# Binding an exposed strand of an acyl-CoA thioesterase

An exposed β-strand poses an awkward chemical problem. Its backbone offers hydrogen bonds to almost any extended chain, so a binder must recognize it through the side chains alongside, here a mixture of aromatic, aliphatic and charged groups. The target was an acyl-CoA thioesterase from Candidatus Parvarchaeota, possibly one domain of the protein, and the binder was an 83-residue minibinder.

Target sequence: MDNFIKKETVRMYDVDAQGVVHYASYYRFFTNTLEEYAKANFEGLLSEMSNDTWFVTVESKATYHKPVRLGDTLEIHMNAKIVSKSAVRFDFRVFKGETLTAEGYITQVCIDPKVWKPKPIPESLVKKIGN

Starting binder: MREVTITLASGDVLRPTVDDDLPLPDDEDGLMPQVHHVLFLLENGRRYDVTIKTFREEPDGPPVADILAFDQDGNELEFIRLS

This is the structural model for those sequences.
Amino acid sequence: MDNFIKKETVRMYDVDAQGVVHYASYYRFFTNTLEEYAKANFEGLLSEMSNDTWFVTVESKATYHKPVRLGDTLEIHMNAKIVSKSAVRFDFRVFKGETLTAEGYITQVCIDPKVWKPKPIPESLVKKIGN
Amino acid sequence: MREVTITLASGDVLRPTVDDDLPLPDDEDGLMPQVHHVLFLLENGRRYDVTIKTFREEPDGPPVADILAFDQDGNELEFIRLS
């Protein structure tokens, strides 16, 4: 699986009163990175969500190593890999310069929204995520 | 890692796993938490979100975990502190 990298700048809505990134904001960084990755597959993502296929986050985890502050520029490195017939995992590492400041993951399951049960990831998307 | 049992007022039971191996910080600035979110989708169709925040109150102290359970509308149902 290829590395995907997104740059982020820490903004006022990402920080607490002391100018330090609130941990919930890291999920915004992860989700923004995931959305940019998915934009390369825009047709697939929107088509899959508007039909009978949803991707639902069923687990996420973030471990914070170093504080990050308002105005910092970050590089978010992401990999995606299929971990089962119905599940994709996105791993994230957050760098400020060469310093690893945080890391985490998001696991999504492909859901049939009509019955709310897992279903196989569409083949077109499997090919785009790769092995 | 250890399993925690949460019995909700609805009668539903959740069994999240808590990671109590939070790394020691390199220095005093490294007292950053670990946050873990899990979606529990039960066979009865009900869904719950569990948030586990693991942190240290002191640099060389033991990990502490706050566990919060929310219903699918985002209402807080339960709070548990483990030490």

Every structure here, and every gain, loss or tie, was computed rather than measured. In the starting model, the binder's third strand paired with target residues V58 to Y64. Each mutant was built on the incumbent, the best design up to that point, and compared with it. Edits always refer to the binder.

## Mutant 1

D19S removed a salt bridge to target K61, D26W enlarged a loop residue that grazed target K66, and L39K replaced a strand leucine resting on target V58. The mutant scored below the incumbent. W26 lay against target H65, K66 and P67, and K39 kept the backbone pairing, but S19 touched nothing consistently and binder L41 left target W116. The new loop contacts apparently could not offset these losses.

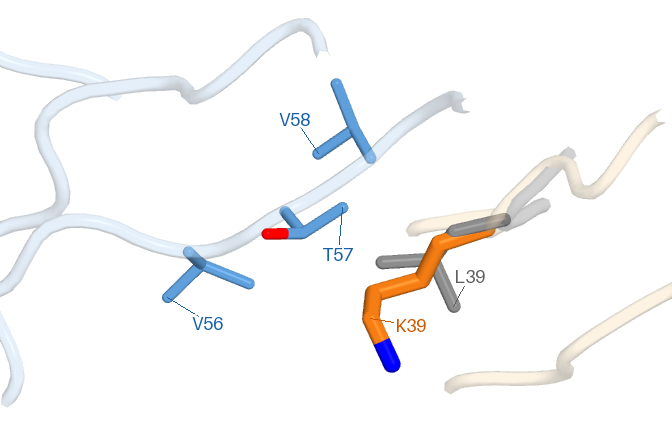
L39K beside target V56, T57 and V58, with the old side chain gray, the new one orange and target residues blue. In every panel, a dashed line is a polar contact in that particular model; some don't hold up in repeat predictions, and the text doesn't count them.

## Mutant 2

V35L, V38E and L39F all fell on the pairing strand, where V35 touched target Y23 and Y64, V38 skimmed target V58 and E59, and L39 covered V58. This combination scored far below the incumbent and could not be placed reliably. Losing two strand-favoring valines, or putting an acid near target E59, may have unsettled the pairing.

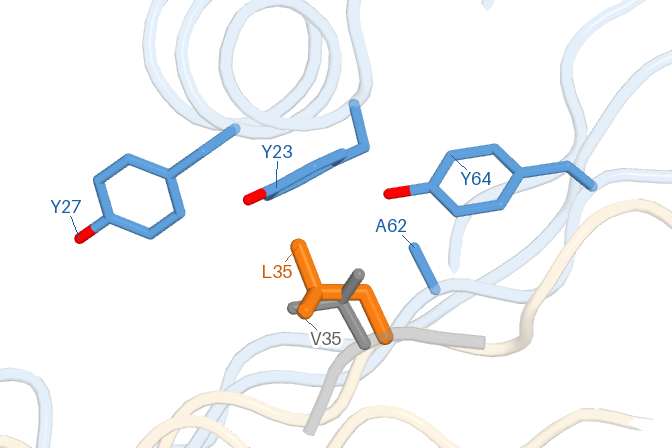
V35L with target Y23, Y27, A62 and Y64.

## Mutant 3

D29E lengthened a loop residue touching target P67, H37Y altered one that paired with target S60 and touched Y27, and L41F replaced a contact with target W116. The result scored below the incumbent. The binder sat differently, with Y37 now against target E59 and K61, and both E29 and F41 disengaged. The larger rings may not have fitted the original arrangement.

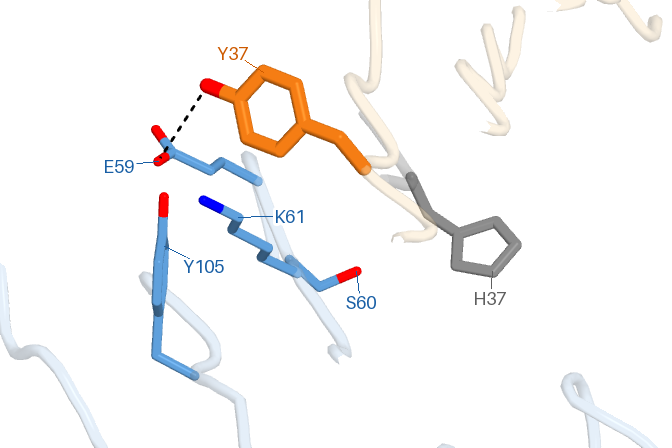
H37Y with target E59, S60, K61 and Y105, the old binder laid onto the new pose.

## Mutant 4

D29E returned with M32L, V35Y and V38A. The old D29 touched target P67, M32 spanned target Y64, K66 and P67, V35 met target Y23 and Y64, and V38 lay at the margin. Together they scored below the incumbent. Y35 kept both tyrosine contacts but lost the backbone hydrogen bond to target Y27, while L32 traded target P67 for H65 and binder P33 stopped nestling against target Y64. A bulkier residue 35 may have disturbed this aromatic patch.

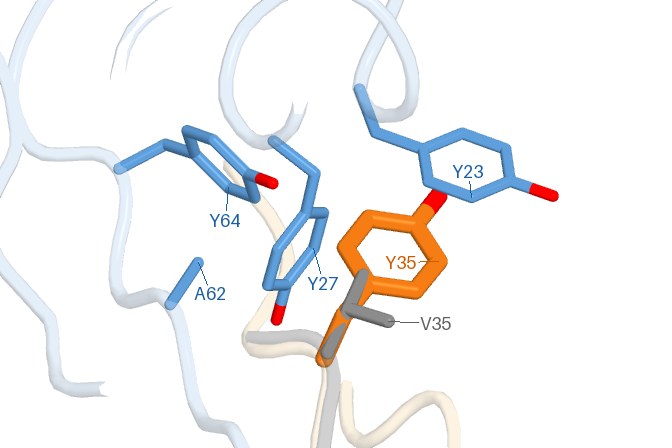
V35Y with target Y23, Y27, A62 and Y64.

## Mutant 5

D19T removed the charge facing target K61, M32F changed the methionine over target Y64, K66 and P67, and Q34P replaced a hydrogen-bond partner of target T63. The design scored below the incumbent, with no trustworthy binding geometry. Proline lacks a backbone NH and could have distorted the strand, although the missing salt bridge was also a suspect.

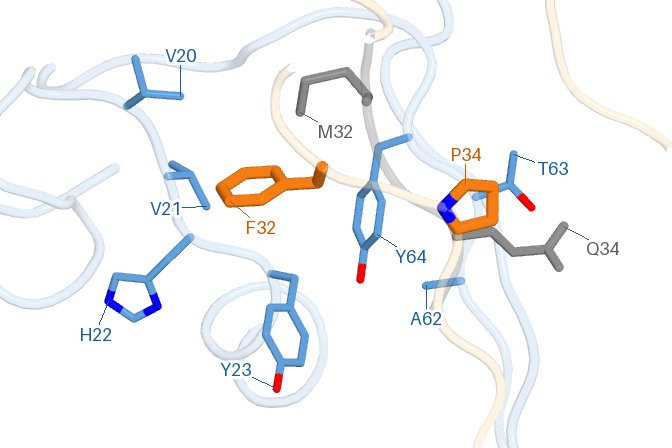
M32F and Q34P with target V20, V21, H22, Y23, A62, T63 and Y64.

## Mutant 6

G30D added a side chain to a disengaged loop position. M32Q, V35D and H37Q replaced residues lying against target Y64 to P67, Y23 and Y64, and Y27, respectively. This mutant scored above the incumbent and took its place, carrying all four edits forward. D30 hydrogen-bonded to target H65 and D35 to target Y64, while Q32 touched target T63 and H65. Backbone pairing survived at binder positions 35 and 37. The new polar partners plausibly suited these ring side chains, though no edit could be credited alone.

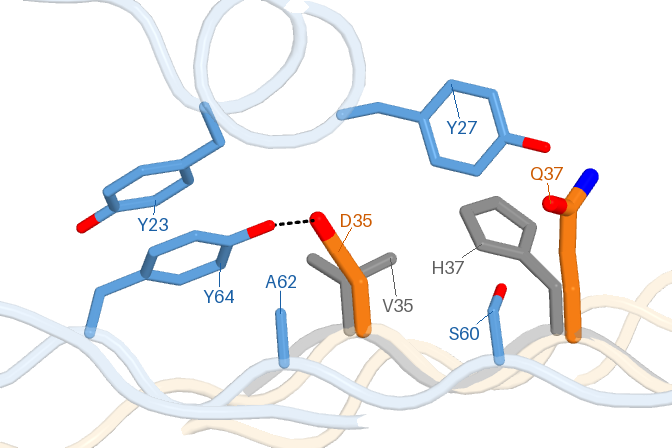
V35D and H37Q with target Y23, Y27, S60, A62 and Y64.

## Mutant 7

D30G and Q32M restored the original residues at two positions touching target H65, and R47Q changed an arginine lying on target W116. They scored below the incumbent. M32 made broad contacts and Q47 hydrogen-bonded to W116, but G30 disengaged and binder D27 lost a salt bridge to target K66. The loop's polar interactions may have mattered more than extra packing.

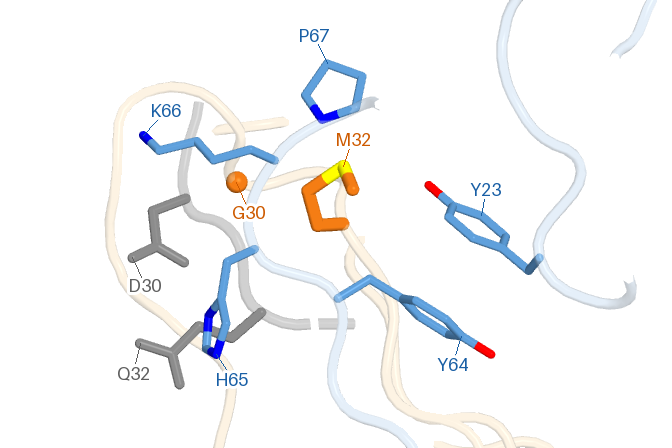
Q32M and D30G with target Y23, Y64, H65, K66 and P67, the old binder laid onto the new pose.

## Mutant 8

Q34N shortened the partner of target T63, Q37R and L39Y enlarged the residues paired with target S60 and V58, and L41A trimmed a marginal contact with target I111 and W116. The mutant scored far below the incumbent, and its placement was uncertain. Two large side chains on the same face of the strand may have obstructed pairing.

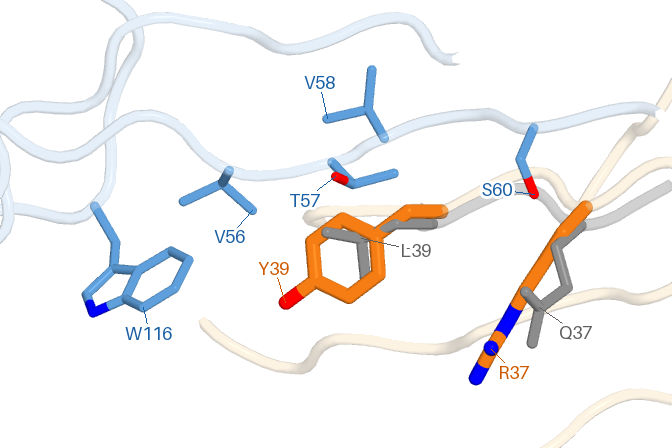
L39Y and Q37R with target V56, T57, V58, S60 and W116, the mutant laid onto the earlier design's pose.

## Mutant 9

P33T replaced a proline against target Y23 and Y64, H36Y changed a ring touching target E59 and K61, and L41I reshaped the marginal contact with target W116. Scoring above the incumbent, this design succeeded it with all three edits. T33 and Y36 kept their predecessors' contacts, and I41 settled against W116. Binder L31 formed a backbone hydrogen bond with target H65, while D30 let go of that histidine. Replacing proline with strand-favoring threonine may have helped extend the pairing.

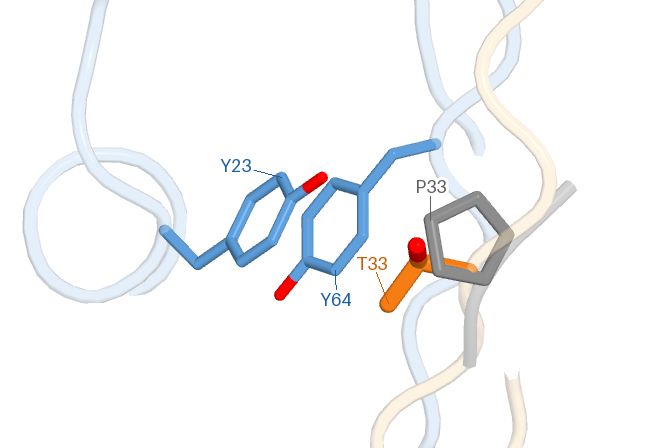
P33T with target Y23 and Y64.

## Mutant 10

L31Y changed the leucine covering target Y64 to P67, Q34E charged a residue touching target T63, and D35Q replaced the hydrogen-bond partner of target Y64. The outcome was a score below the incumbent's. E34 formed a salt bridge with target K61, but binder D19 and D27 lost theirs. Y31 covered less of the target loop, and Q35 turned from target Y64 to Y27. The added acid may simply have competed with D19.

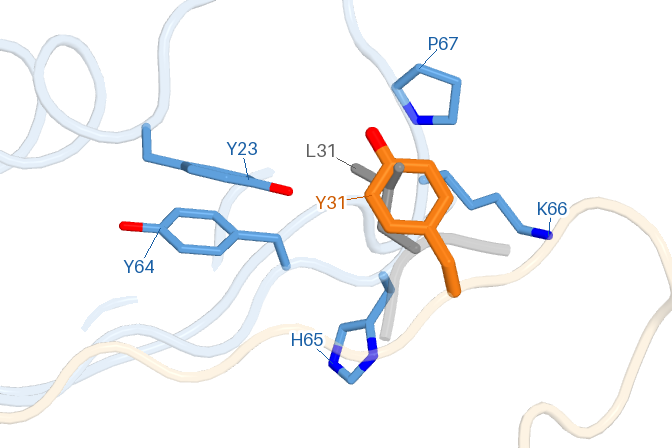
L31Y with target Y23, Y64, H65, K66 and P67.

## Mutant 11

T33Y enlarged the residue against target Y23 and Y64, Y36L removed a hydroxyl near target E59, and L39R put a charge beside target V58. This set scored below the incumbent. Packing and backbone pairing persisted, but L36 could not hydrogen-bond to E59, and binder D35 lost its bond to target Y64. Those polar losses offered a likely explanation.

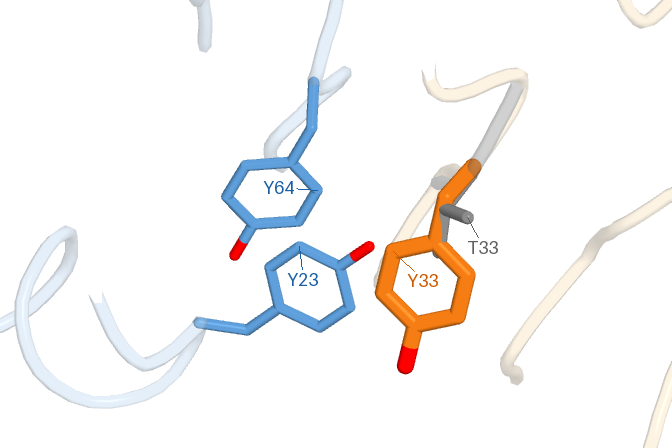
T33Y with target Y23 and Y64.

## Mutant 12

D29S neutralized a residue skirting target H65 to P67, Q37N shortened the one paired with target S60, and R47F replaced the arginine on target W116. Again the mutant scored below the incumbent. Yet N37 added a hydrogen bond to S60, F47 stayed on W116, and binder D35 gained hydrogen bonds. The contacts did not explain the decline.

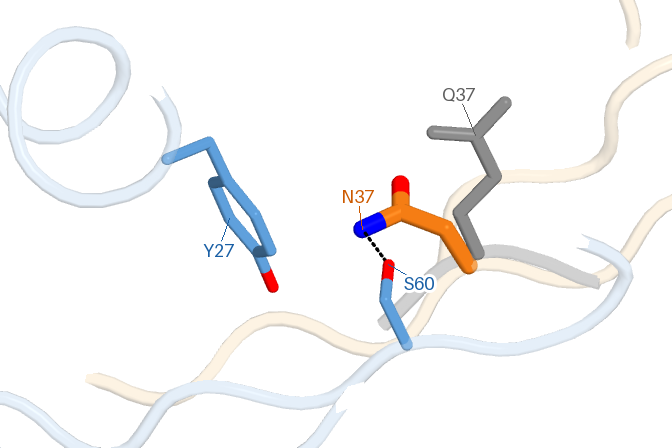
Q37N with target Y27 and S60.

## Mutant 13

D19L removed the salt bridge to target K61, while Q37R and L39F enlarged the residues opposite target S60 and V58. The design scored far below the incumbent, and no dependable complex emerged. As in mutants 2 and 8, an aromatic at binder position 39 accompanied an uncertain placement, suggesting limited room there, though it was never tested alone.

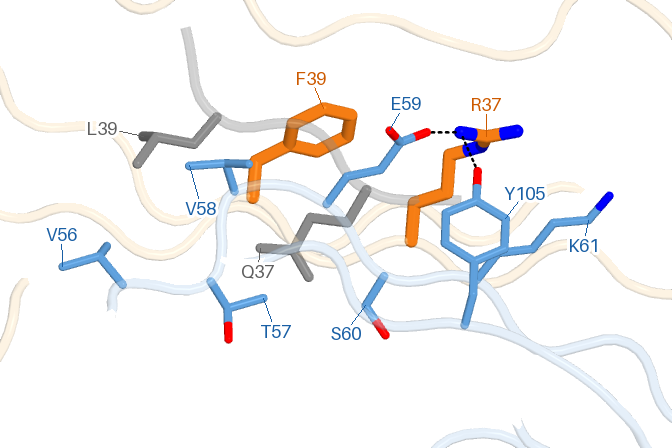
Q37R and L39F with target V56, T57, V58, E59, S60, K61 and Y105.

## Mutant 14

L31Y, Q37L, V38M and I41L changed the residues covering target Y64 to P67, pairing with target S60, skimming target V58 and E59, and touching target W116. These scored far below the incumbent. Backbone pairing held at positions 31 and 37, but L41 disengaged, Y31 no longer lay against target H65, and binder T33 left target Y23. Weaker packing at both ends probably contributed, without clearly explaining so large a drop.

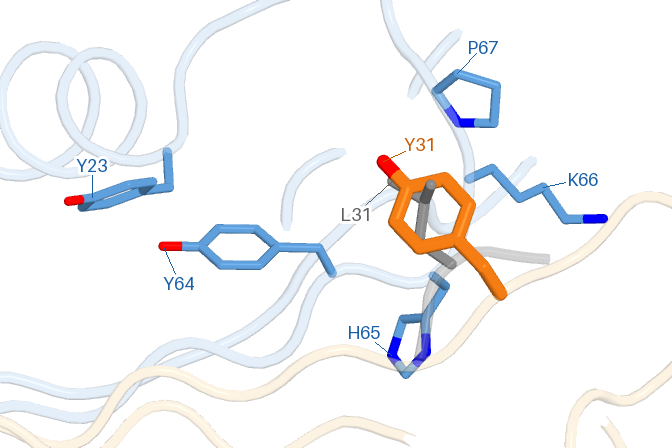
L31Y with target Y23, Y64, H65, K66 and P67.

## Mutant 15

T7E and L68R changed positions with no persistent target contact, and K53H altered a fourth-strand lysine that only brushed target Y23. The mutant scored above the incumbent, and all three edits were kept. H53 rested against Y23 as binder T33 gave up its packing there, and binder Q32 regained target H65. Contact between the two rings may have helped, but E7 and R68, still unengaged, could have acted through the binder's fold.

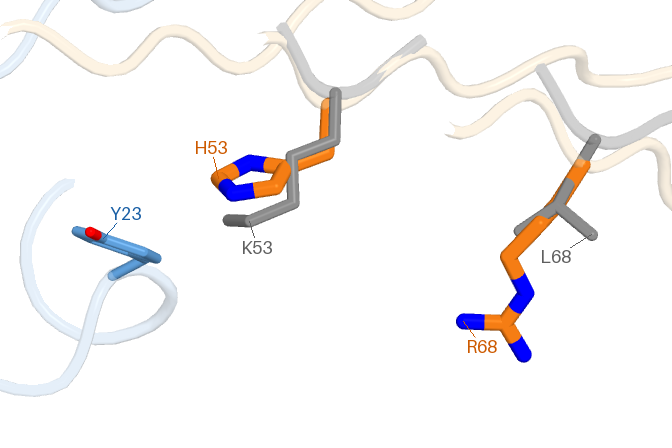
K53H and L68R, shown with target Y23.

## Mutant 16

D30P removed a salt bridge to target K66, while Q34H, D35A and Y36N replaced the hydrogen-bond partners of target T63, Y64 and E59. The result scored far below the incumbent. All four interactions disappeared, as did binder D27's salt bridge and Q32's hold on target H65. H34 and A35 still packed against the target, and N36 reached the backbone of target S60, but this apparently could not replace the polar network.

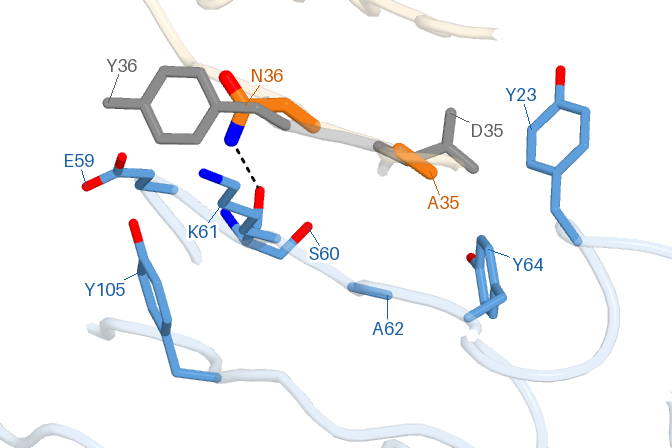
D35A and Y36N with target Y23, E59, S60, K61, A62, Y64 and Y105.

## The final design

The best design was mutant 15, which also carried the edits of mutants 6 and 9. It scored far above the starting binder, with a confidently predicted interface.

Final binder: MREVTIELASGDVLRPTVDDDLPLPDDEDDLQTQDYQVLFILENGRRYDVTIHTFREEPDGPPVADIRAFDQDGNELEFIRLS

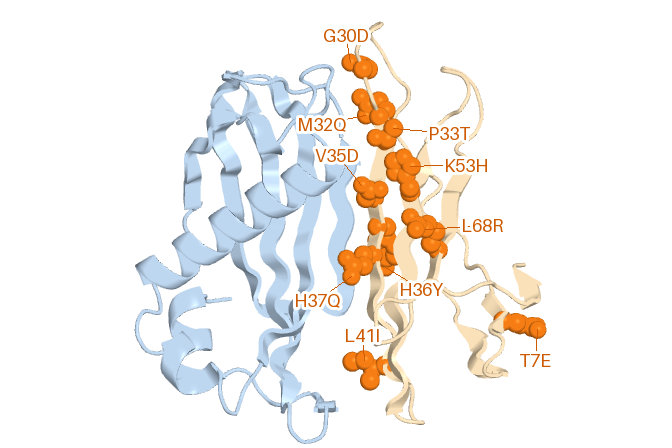
The final complex, with the target pale blue, the binder pale orange and side chains that differ from the start as orange spheres.

## What this target wants

The predictions favored a continuous binder strand, with residues 31 to 39 pairing along the target backbone from H65 to V58. On that strand they favored polar side chains: Q32 for target H65, T33 for Y23, Q34 for T63, D35 for Y64 and Y36 for E59, with glutamine at binder position 37. Acidic loops met the target's lysines, binder D19 reaching K61 and binder D27, D29 and D30 reaching K66.

The favored packing came from moderately sized aliphatic residues: binder L31 over target Y64 to P67, L39 on V58, and I41 on W116. Binder R47 also lay on that tryptophan, and H53 met target Y23.

The predictions disfavored designs that lost the acid at binder position 19, put aromatics or positive charges at 39, arginine at 37, tyrosine at 31 or proline at 34, or traded the side-chain hydrogen bonds for packing alone. Because edits always came in groups, these preferences belonged to combinations, and none was established for a single residue.